# Side-chain swaps in a minibinder against an archaeal formiminotransferase subdomain protein

A leucine on a strand of the target offers a binder two kinds of contact: a greasy side chain to pack against and a backbone open to hydrogen bonding. It belongs to a formiminotransferase N-terminal subdomain-containing protein from a Candidatus Poseidoniales archaeon, and the binder is a helical minibinder of 71 residues. All structures and binding outcomes here are computed rather than measured.

The target, possibly one domain of the full protein: MTSPLVECVPNISEGRDLATIEAIVDAVRSTDGCTVLGVEPDADYHRTVITFAGPPESVVEGAIALIEASVAMLDMRQHSGEHPRLGVVDVCPFIPLRDVSMEACADMARTVVARLAERGDIPLFPVRCCSVVR

The starting binder: QSELEQLRYQFGAIYRGARFNGEKLDYGDLDYDEVMKEDLSEEEEKELIKKIKIFFEKNKDNKIVKIILGN

This is the structural model for those sequences.
Amino acid sequence: MTSPLVECVPNISEGRDLATIEAIVDAVRSTDGCTVLGVEPDADYHRTVITFAGPPESVVEGAIALIEASVAMLDMRQHSGEHPRLGVVDVCPFIPLRDVSMEACADMARTVVARLAERGDIPLFPVRCCSVVR
Amino acid sequence: QSELEQLRYQFGAIYRGARFNGEKLDYGDLDYDEVMKEDLSEEEEKELIKKIKIFFEKNKDNKIVKIILGN
Repeated sequence: MTSPLVECVPNISEGRDLATIEAIVDAVRSTDGCTVLGVEPDADYHRTVITFAGPPESVVEGAIALIEASVAMLDMRQHSGEHPRLGVVDVCPFIPLRDVSMEACADMARTVVARLAERGDIPLFPVRCCSVVR
Repeated sequence: QSELEQLRYQFGAIYRGARFNGEKLDYGDLDYDEVMKEDLSEEEEKELIKKIKIFFEKNKDNKIVKIILGN
């Protein structure tokens, strides 16, 4: 009997400060059930792709932890303030790897957004579940 | 969700995970672009599914593969 497994592939707006990147990644590592599979900084695009996986409930918590750490640690002044489409986490797709439906992944994305909105002191980010990921 | 779609997600996760962790996998003749090629005939899909499963079996002892496939 296998357990459900979901992959999450957030992109954070820091590709150069490795200490900051590692601190954000550590928020995921510290979330029970989450396994970090990759950290890919890109200094030219000033972005880092972080890949982690785990059971759906764990991945929801890991995504929230990563977003909260990103907001706390990244300098928002480098982005346009009027229409902040350039958030600290631009994309956060949830990918069904094993025993999880696409609909469940969409619900996970909605759960993350709802939980962040309840905080009230964290800027809202577009967090999207993309069903097609290479 | 079709069987091929699920295998593609698993293959992609294995591909990225192995690359990021310096793991060497035996791809044989299979590559990423072939796995993700769209508009396959029914026969092409069947053959691709078979190739992906062979790749999974060849690499079943790899730590990234174990994580993704639940070995």

That leucine is Leu97. The binder approaches it with helices 1 and 4, and helix 1 also reaches the target strand running from Leu37 to Glu40. Each mutant is built on the running best, initially the starting design, and compared with it.

## Ile68Met

Predicted binding deteriorates after Ile68Met. Ile68, in binder helix 4, rests against target Leu97 while its backbone hydrogen-bonds to target Arg98. With methionine, the binder cannot be placed reliably. A flexible chain may fit here less well than branched isoleucine, and the swap is dropped.

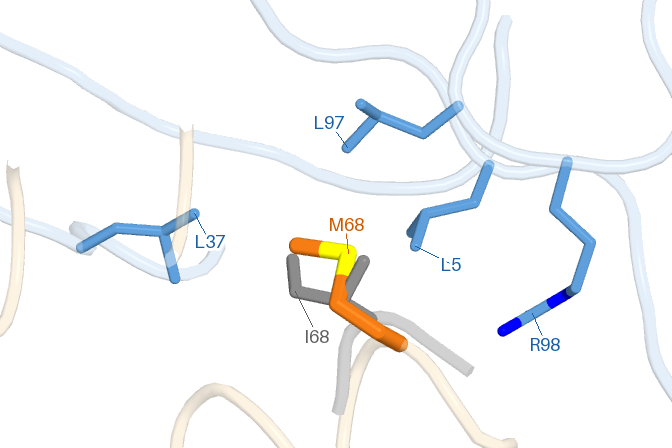
Ile68Met, with the old side chain in gray, the new one in orange, and target Leu5, Leu37, Leu97 and Arg98 in blue. Here and below, any dashes link polar atoms that lie close in one sampled model; only those that persist from model to model count as bonds in the text.

## Gln10Ile

Modelling Gln10Ile suggests much poorer binding. Gln10, in binder helix 1, hydrogen-bonds to the backbone of target Leu97. An isoleucine side chain cannot make that bond, which may explain why the mutant finds no convincing position on the target. Glutamine stays.

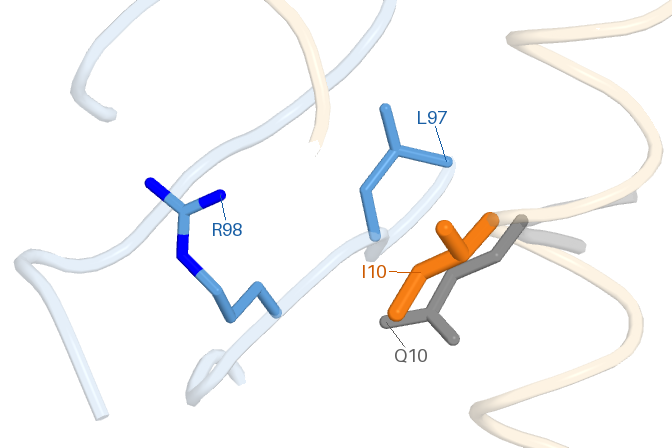
Gln10Ile beside target Leu97 and Arg98.

## Ala13Arg + Arg19Tyr

Introduced into helix 1, Ala13Arg + Arg19Tyr is a large predicted setback. Binder Ala13 sits against target Leu97, whereas binder Arg19 has no consistent partner at this stage. The mutant's placement is uncertain. Arginine may be too large for the space alanine fills, but the swaps are not tested separately, and neither is kept.

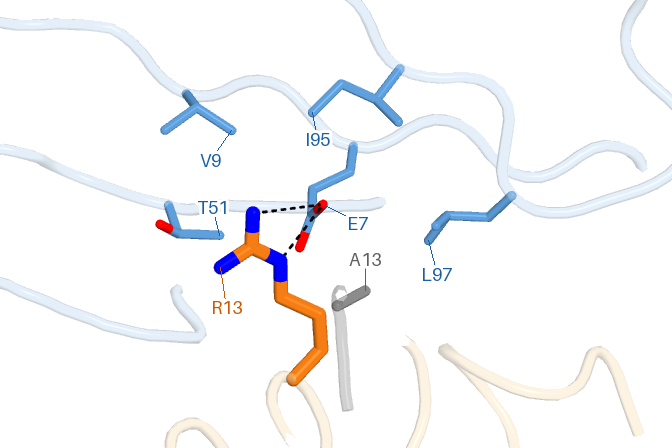
Ala13Arg among target Glu7, Val9, Thr51, Ile95 and Leu97.

## Leu69Val

As for Leu69Val, the binder is expected to bind far worse. Leu69, in binder helix 4, only grazes target Arg98, yet valine leaves the complex without a dependable model. So light a contact does not explain so large a loss. Leucine is retained.

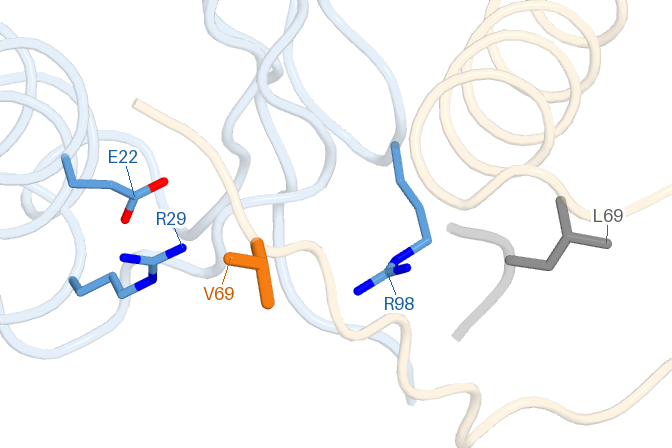
Leu69Val laid onto the earlier design's pose, with target Glu22, Arg29 and Arg98.

## Leu69Phe

Computed binding weakens after Leu69Phe. An aromatic ring replaces the leucine that brushes target Arg98, and again no clear binding arrangement emerges. Since both a smaller and a larger side chain lose, leucine may help shape the binder's own helix 4. The starting design remains the running best.

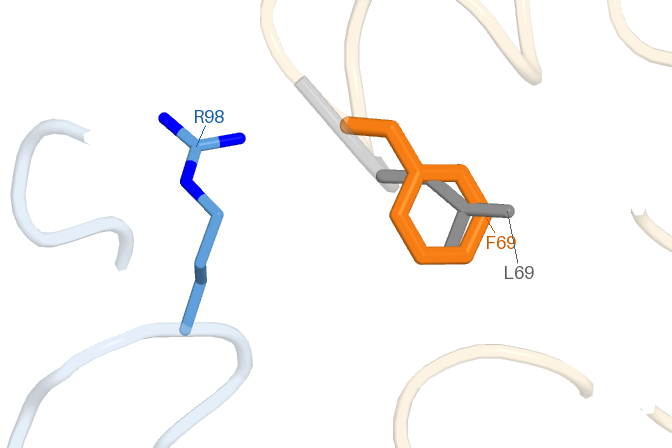
Leu69Phe next to target Arg98.

## Ile68Arg

Evaluating Ile68Arg points to much poorer predicted binding. The swap puts a long, charged side chain where isoleucine covers target Leu97, and the new contacts cannot be assigned with confidence. Burying a charge against this nonpolar surface is probably costly, and isoleucine stays.

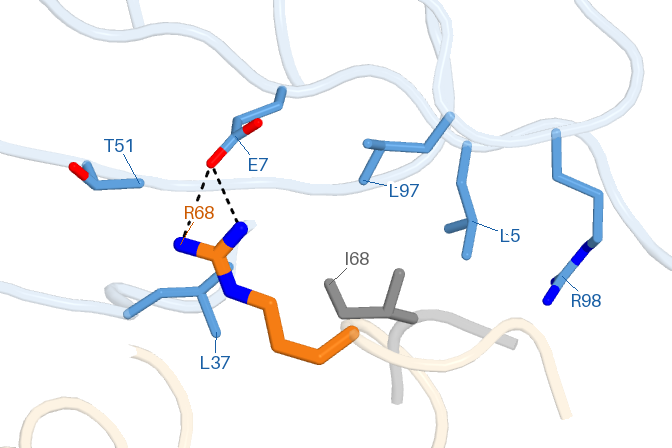
Ile68Arg with target residues including Glu7, Leu37, Leu97 and Arg98.

## Phe20Tyr + Tyr32Phe

In this binder, Phe20Tyr + Tyr32Phe is predicted to be a neutral change. Phe20, in binder helix 1, lies across target Leu37, Gly38 and Glu40. Tyrosine adds a hydrogen bond to Glu40 but gives up the Leu37 contact, perhaps an even trade. Position 32, in binder helix 2, has no lasting target contact either way. Neither swap is adopted.

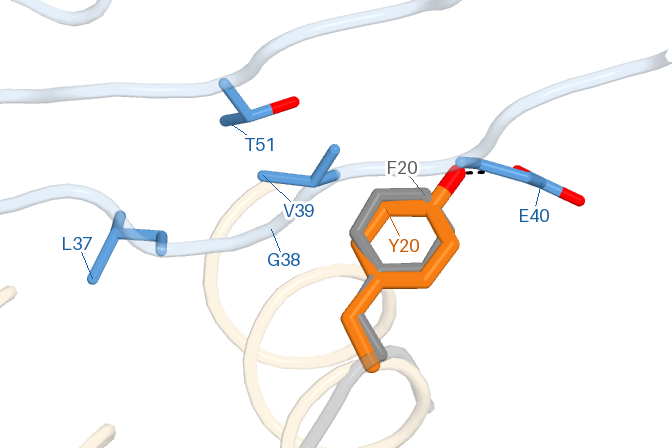
Phe20Tyr with target Leu37, Gly38, Val39, Glu40 and Thr51.

## Gly17Ala

With Gly17Ala, the binder ends up binding better in the prediction. This helix 1 position only skims target Leu37 before and after, so the contacts do not account for the gain. Alanine favors a helix more than glycine does and may steady this segment while adding little bulk. The mutant becomes the running best.

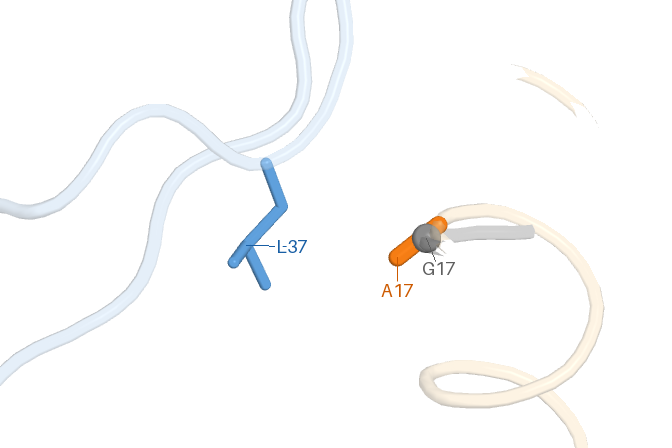
Gly17Ala beside target Leu37.

## Phe20Ser

Predicted binding improves after Phe20Ser. In the running best, the ring lies over target Gly38 and Glu40. Serine still touches Glu40 and forms a hydrogen bond to the backbone of target Val39. A short polar side chain plausibly suits this accessible stretch of backbone better than a ring. Ser20 is carried forward with Ala17.

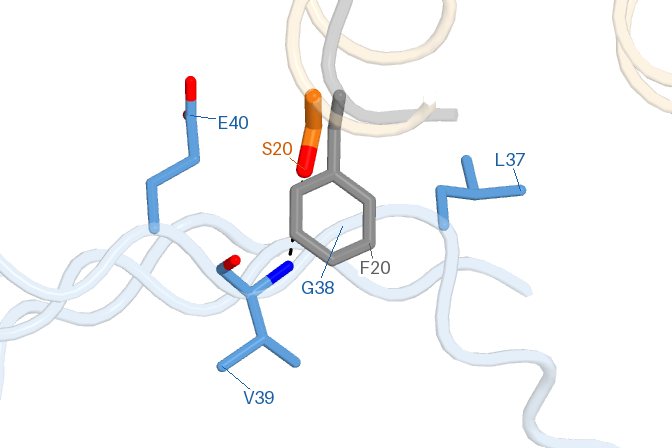
Phe20Ser along target Leu37, Gly38, Val39 and Glu40.

## Tyr9Phe

Modelling Tyr9Phe suggests essentially unchanged binding. Tyr9, in binder helix 1, now nestles against target Ile95, Pro96 and Met102. Phenylalanine keeps these partners and adds Val132, while binder Gln1 and Gln6 gain hydrogen bonds to the backbones of target Met102 and Pro96, respectively. The hydroxyl appears dispensable, but its removal brings no net benefit, and tyrosine stays.

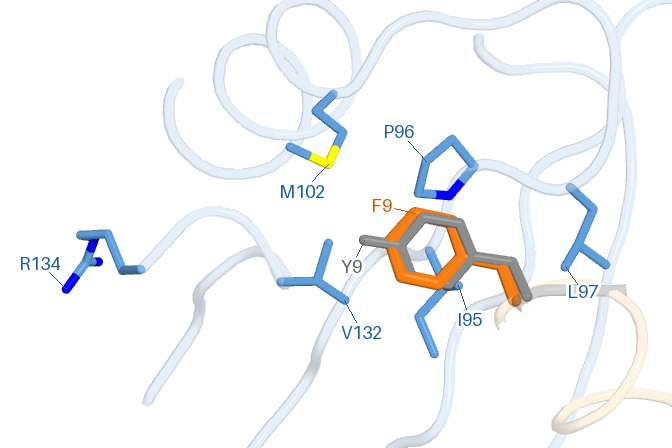
Tyr9Phe with target residues including Ile95, Pro96, Met102 and Val132.

## Asn21Leu

Introduced into helix 1, Asn21Leu is a setback for predicted binding. The amide of binder Asn21 hydrogen-bonds to the backbone of target Leu37. Leucine is similar in size but has no polar group, and its faint contact with Leu37 apparently cannot replace that bond. The swap is discarded.

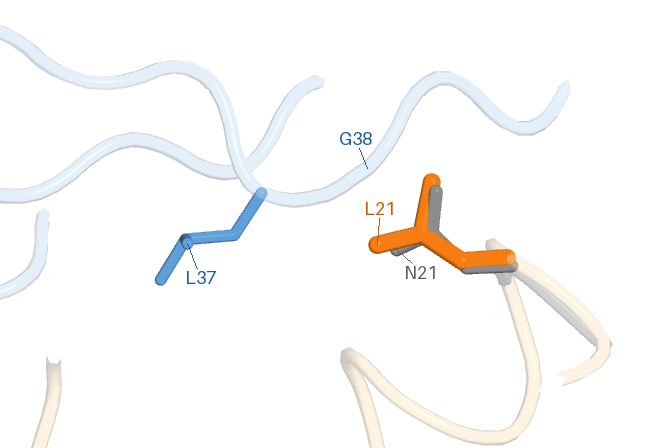
Asn21Leu near target Leu37 and Gly38.

## Tyr9Val

As for Tyr9Val, the binder is expected to bind worse. Tyrosine packs against target Ile95, Pro96 and Met102, whereas valine scarcely reaches Ile95, Pro96 and Leu97. It seems too short to cover this hydrophobic patch, and the running best is unchanged.

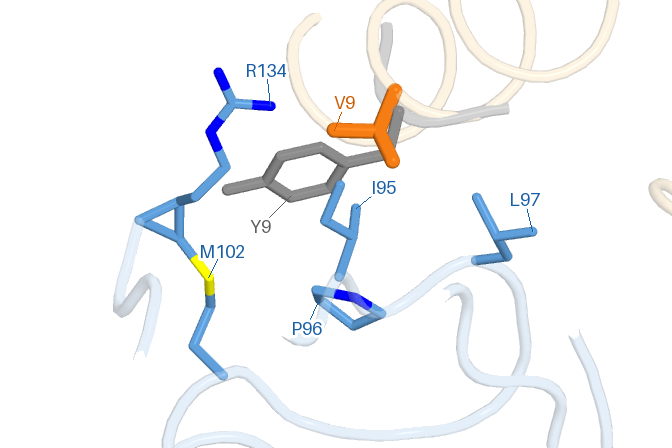
Tyr9Val with target Ile95, Pro96, Leu97, Met102 and Arg134.

## Ala17Lys + Ile67Ser

Computed binding deteriorates sharply after Ala17Lys + Ile67Ser. Binder Ala17 lightly touches target Leu37, and Ile67 in helix 4 now packs against that same leucine while its backbone bonds to target Arg98. The mutant has no trustworthy placement. Lysine could crowd Leu37 and serine could remove nonpolar packing, but their effects cannot be separated. Both are dropped.

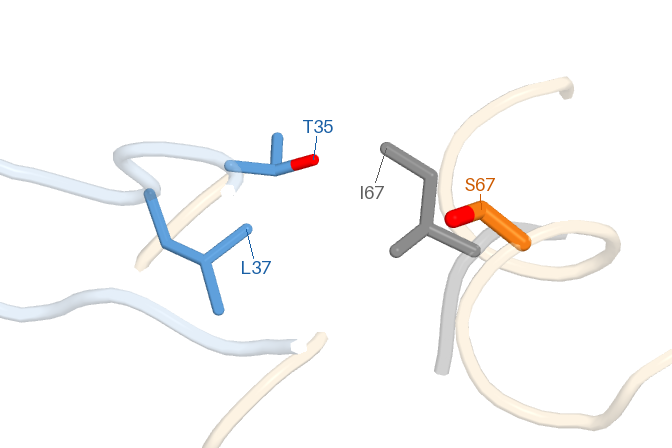
Ile67Ser beside target Thr35 and Leu37.

## Asn21Asp + Ile68Met

Calculations on Asn21Asp + Ile68Met suggest far poorer binding. Binder Asp21 loses the hydrogen bond to the backbone of target Leu37, perhaps because a carboxylate cannot donate one. Binder Met68 packs against Leu37 instead of target Leu97.

The rest of the interface shifts too. Backbone bonding to target Arg98 passes from binder residues 67 and 68 to Leu69 and Gly70, and binder Gln10 takes over from Ala13 in packing against Leu97. Helix 4 appears to slip along the target, though either swap could contribute. Neither is kept.

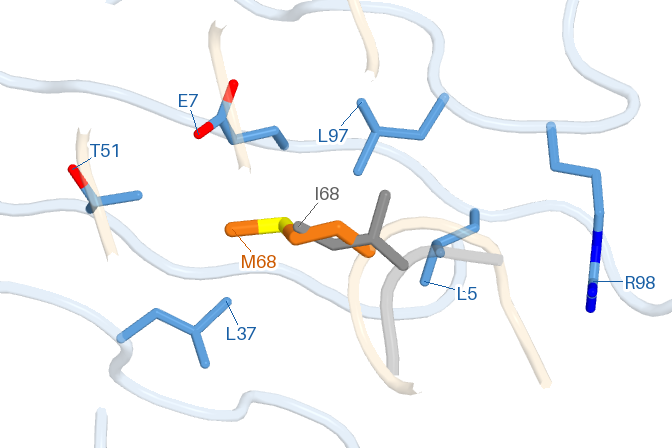
Ile68Met with target residues including Leu5, Leu37, Leu97 and Arg98.

## Ala17Tyr

Placed in the running best, Ala17Tyr is a predicted setback. Tyrosine packs against target Leu37, which alanine only brushes, so more contact does not guarantee a better design. The ring may keep helix 1 from settling close to the strand. Alanine stays.

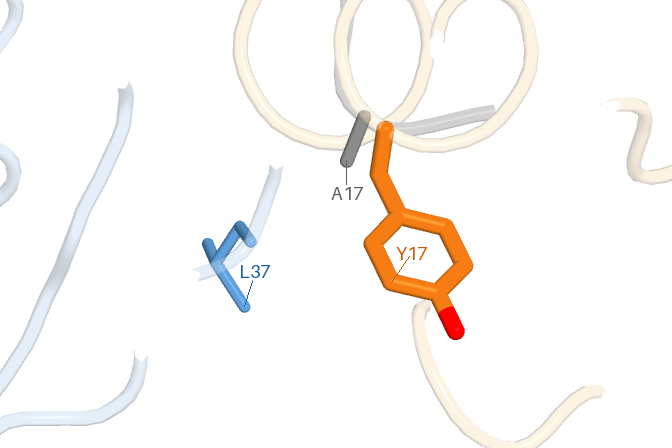
Ala17Tyr next to target Leu37.

## Ala17Leu + Ile68Gln

With Ala17Leu + Ile68Gln, the binder is predicted to bind far worse. Leucine adds bulk near target Leu37, and glutamine puts a polar amide where isoleucine meets target Leu97. No reliable complex results. Both positions have resisted other swaps, so either could be responsible, and the pair is set aside.

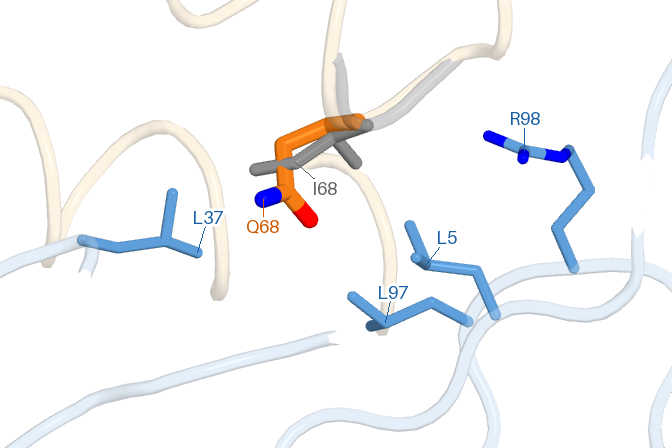
Ile68Gln laid onto the earlier design's pose, with target Leu5, Leu37, Leu97 and Arg98.

## Tyr9Leu

Predicted binding remains comparable after Tyr9Leu. Leucine holds on to target Ile95 and Pro96 but loses Met102, and binder Gln6 gains a hydrogen bond to the Pro96 backbone. Taken with phenylalanine and valine, this suggests that position 9 needs hydrophobic reach more than an aromatic ring. The running best keeps tyrosine.

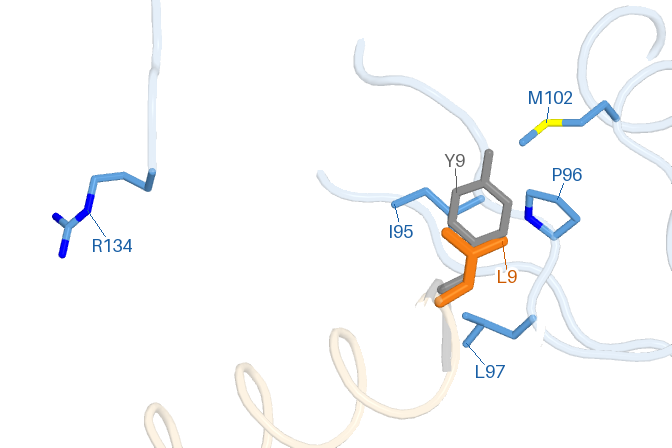
Tyr9Leu among target Ile95, Pro96, Leu97, Met102 and Arg134.

## Ile67Val

Modelling Ile67Val suggests poorer binding. Valine preserves the hydrogen bond from the binder's backbone to target Arg98 but, being one carbon smaller, no longer packs against target Leu37. Side-chain packing therefore seems to matter here in its own right. The swap is not adopted.

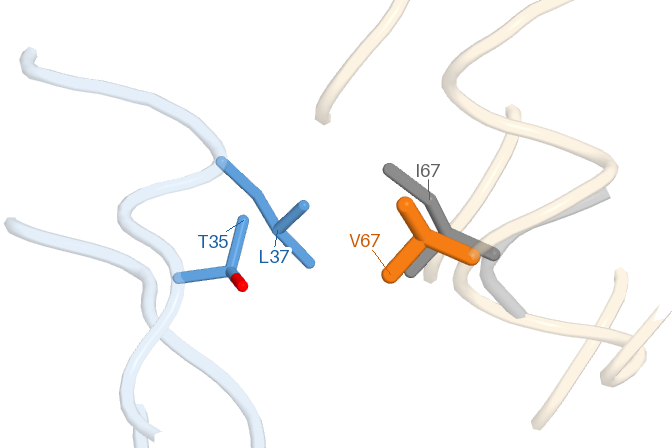
Ile67Val beside target Thr35 and Leu37.

## Arg16Asn + Ile67Phe

Introduced together, Arg16Asn + Ile67Phe is an improvement for predicted binding. Where binder Ile67 packs only against target Leu37, phenylalanine spreads over Leu5, Thr35, Leu37 and Ala53 and keeps the backbone bond to Arg98. In helix 1, binder Arg16 forms a salt bridge with target Glu7, whereas asparagine finds no regular partner.

Elsewhere, binder Tyr9 gains contact with target Val132. Binder Ser20 exchanges packing against target Glu40 for a hydrogen bond to it, and binder Arg19 loses the salt bridge it has by now formed with Glu40. Fuller coverage of a mostly nonpolar patch may outweigh the lost salt bridges, but neither swap is tested alone. Both are carried forward.

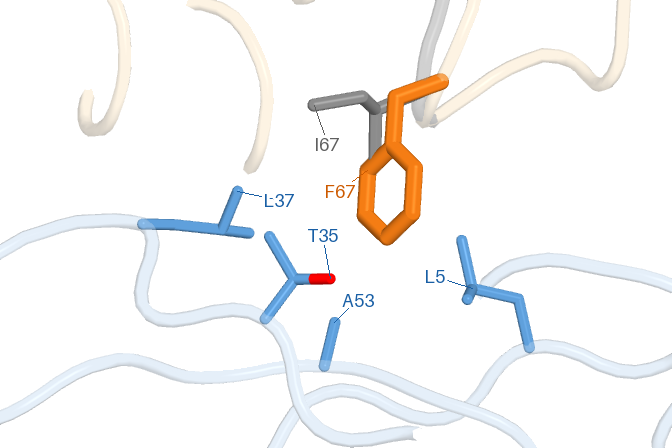
Ile67Phe with target Leu5, Thr35, Leu37 and Ala53.

## The final design

The overall best carries Arg16Asn + Gly17Ala + Phe20Ser + Ile67Phe. It is predicted to bind far better than the starting design, and its interface is modelled with confidence.

Its sequence: QSELEQLRYQFGAIYNAARSNGEKLDYGDLDYDEVMKEDLSEEEEKELIKKIKIFFEKNKDNKIVKFILGN

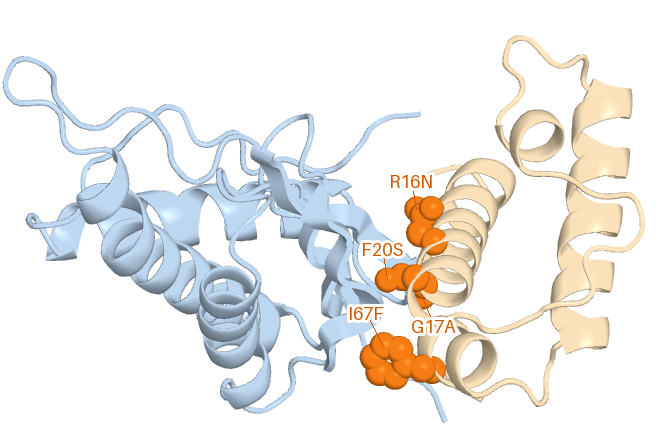
The final complex, with the target in pale blue, the binder in pale orange and side chains that differ from the start as orange spheres.

## What this target wants from a binder

The predictions favor hydrophobic packing combined with hydrogen bonds to the target's backbone. In binder helix 1, the neutral polar side chains of Gln10, Ser20 and Asn21 bond to the backbones of target Leu97, Val39 and Leu37, respectively. Binder position 9 needs enough nonpolar reach to cover target Ile95 and Pro96, which tyrosine, phenylalanine and leucine all provide. Alanine is favored at position 17 and, on weaker evidence, at position 13.

In helix 4, binder positions 67 and 68 hold target Arg98 through their backbones and cover nonpolar surface with their side chains. The favored residues are isoleucine at 68, against target Leu97, and a large hydrophobe at 67, where phenylalanine does best in the company of Asn16. Leucine is preferred at 69 despite its slight contact.

The predictions argue against removing the amides at binder positions 10 and 21, shrinking 9 or 67 to valine, adding bulk beyond alanine at 17 and probably 13, and putting a flexible or charged side chain at 68.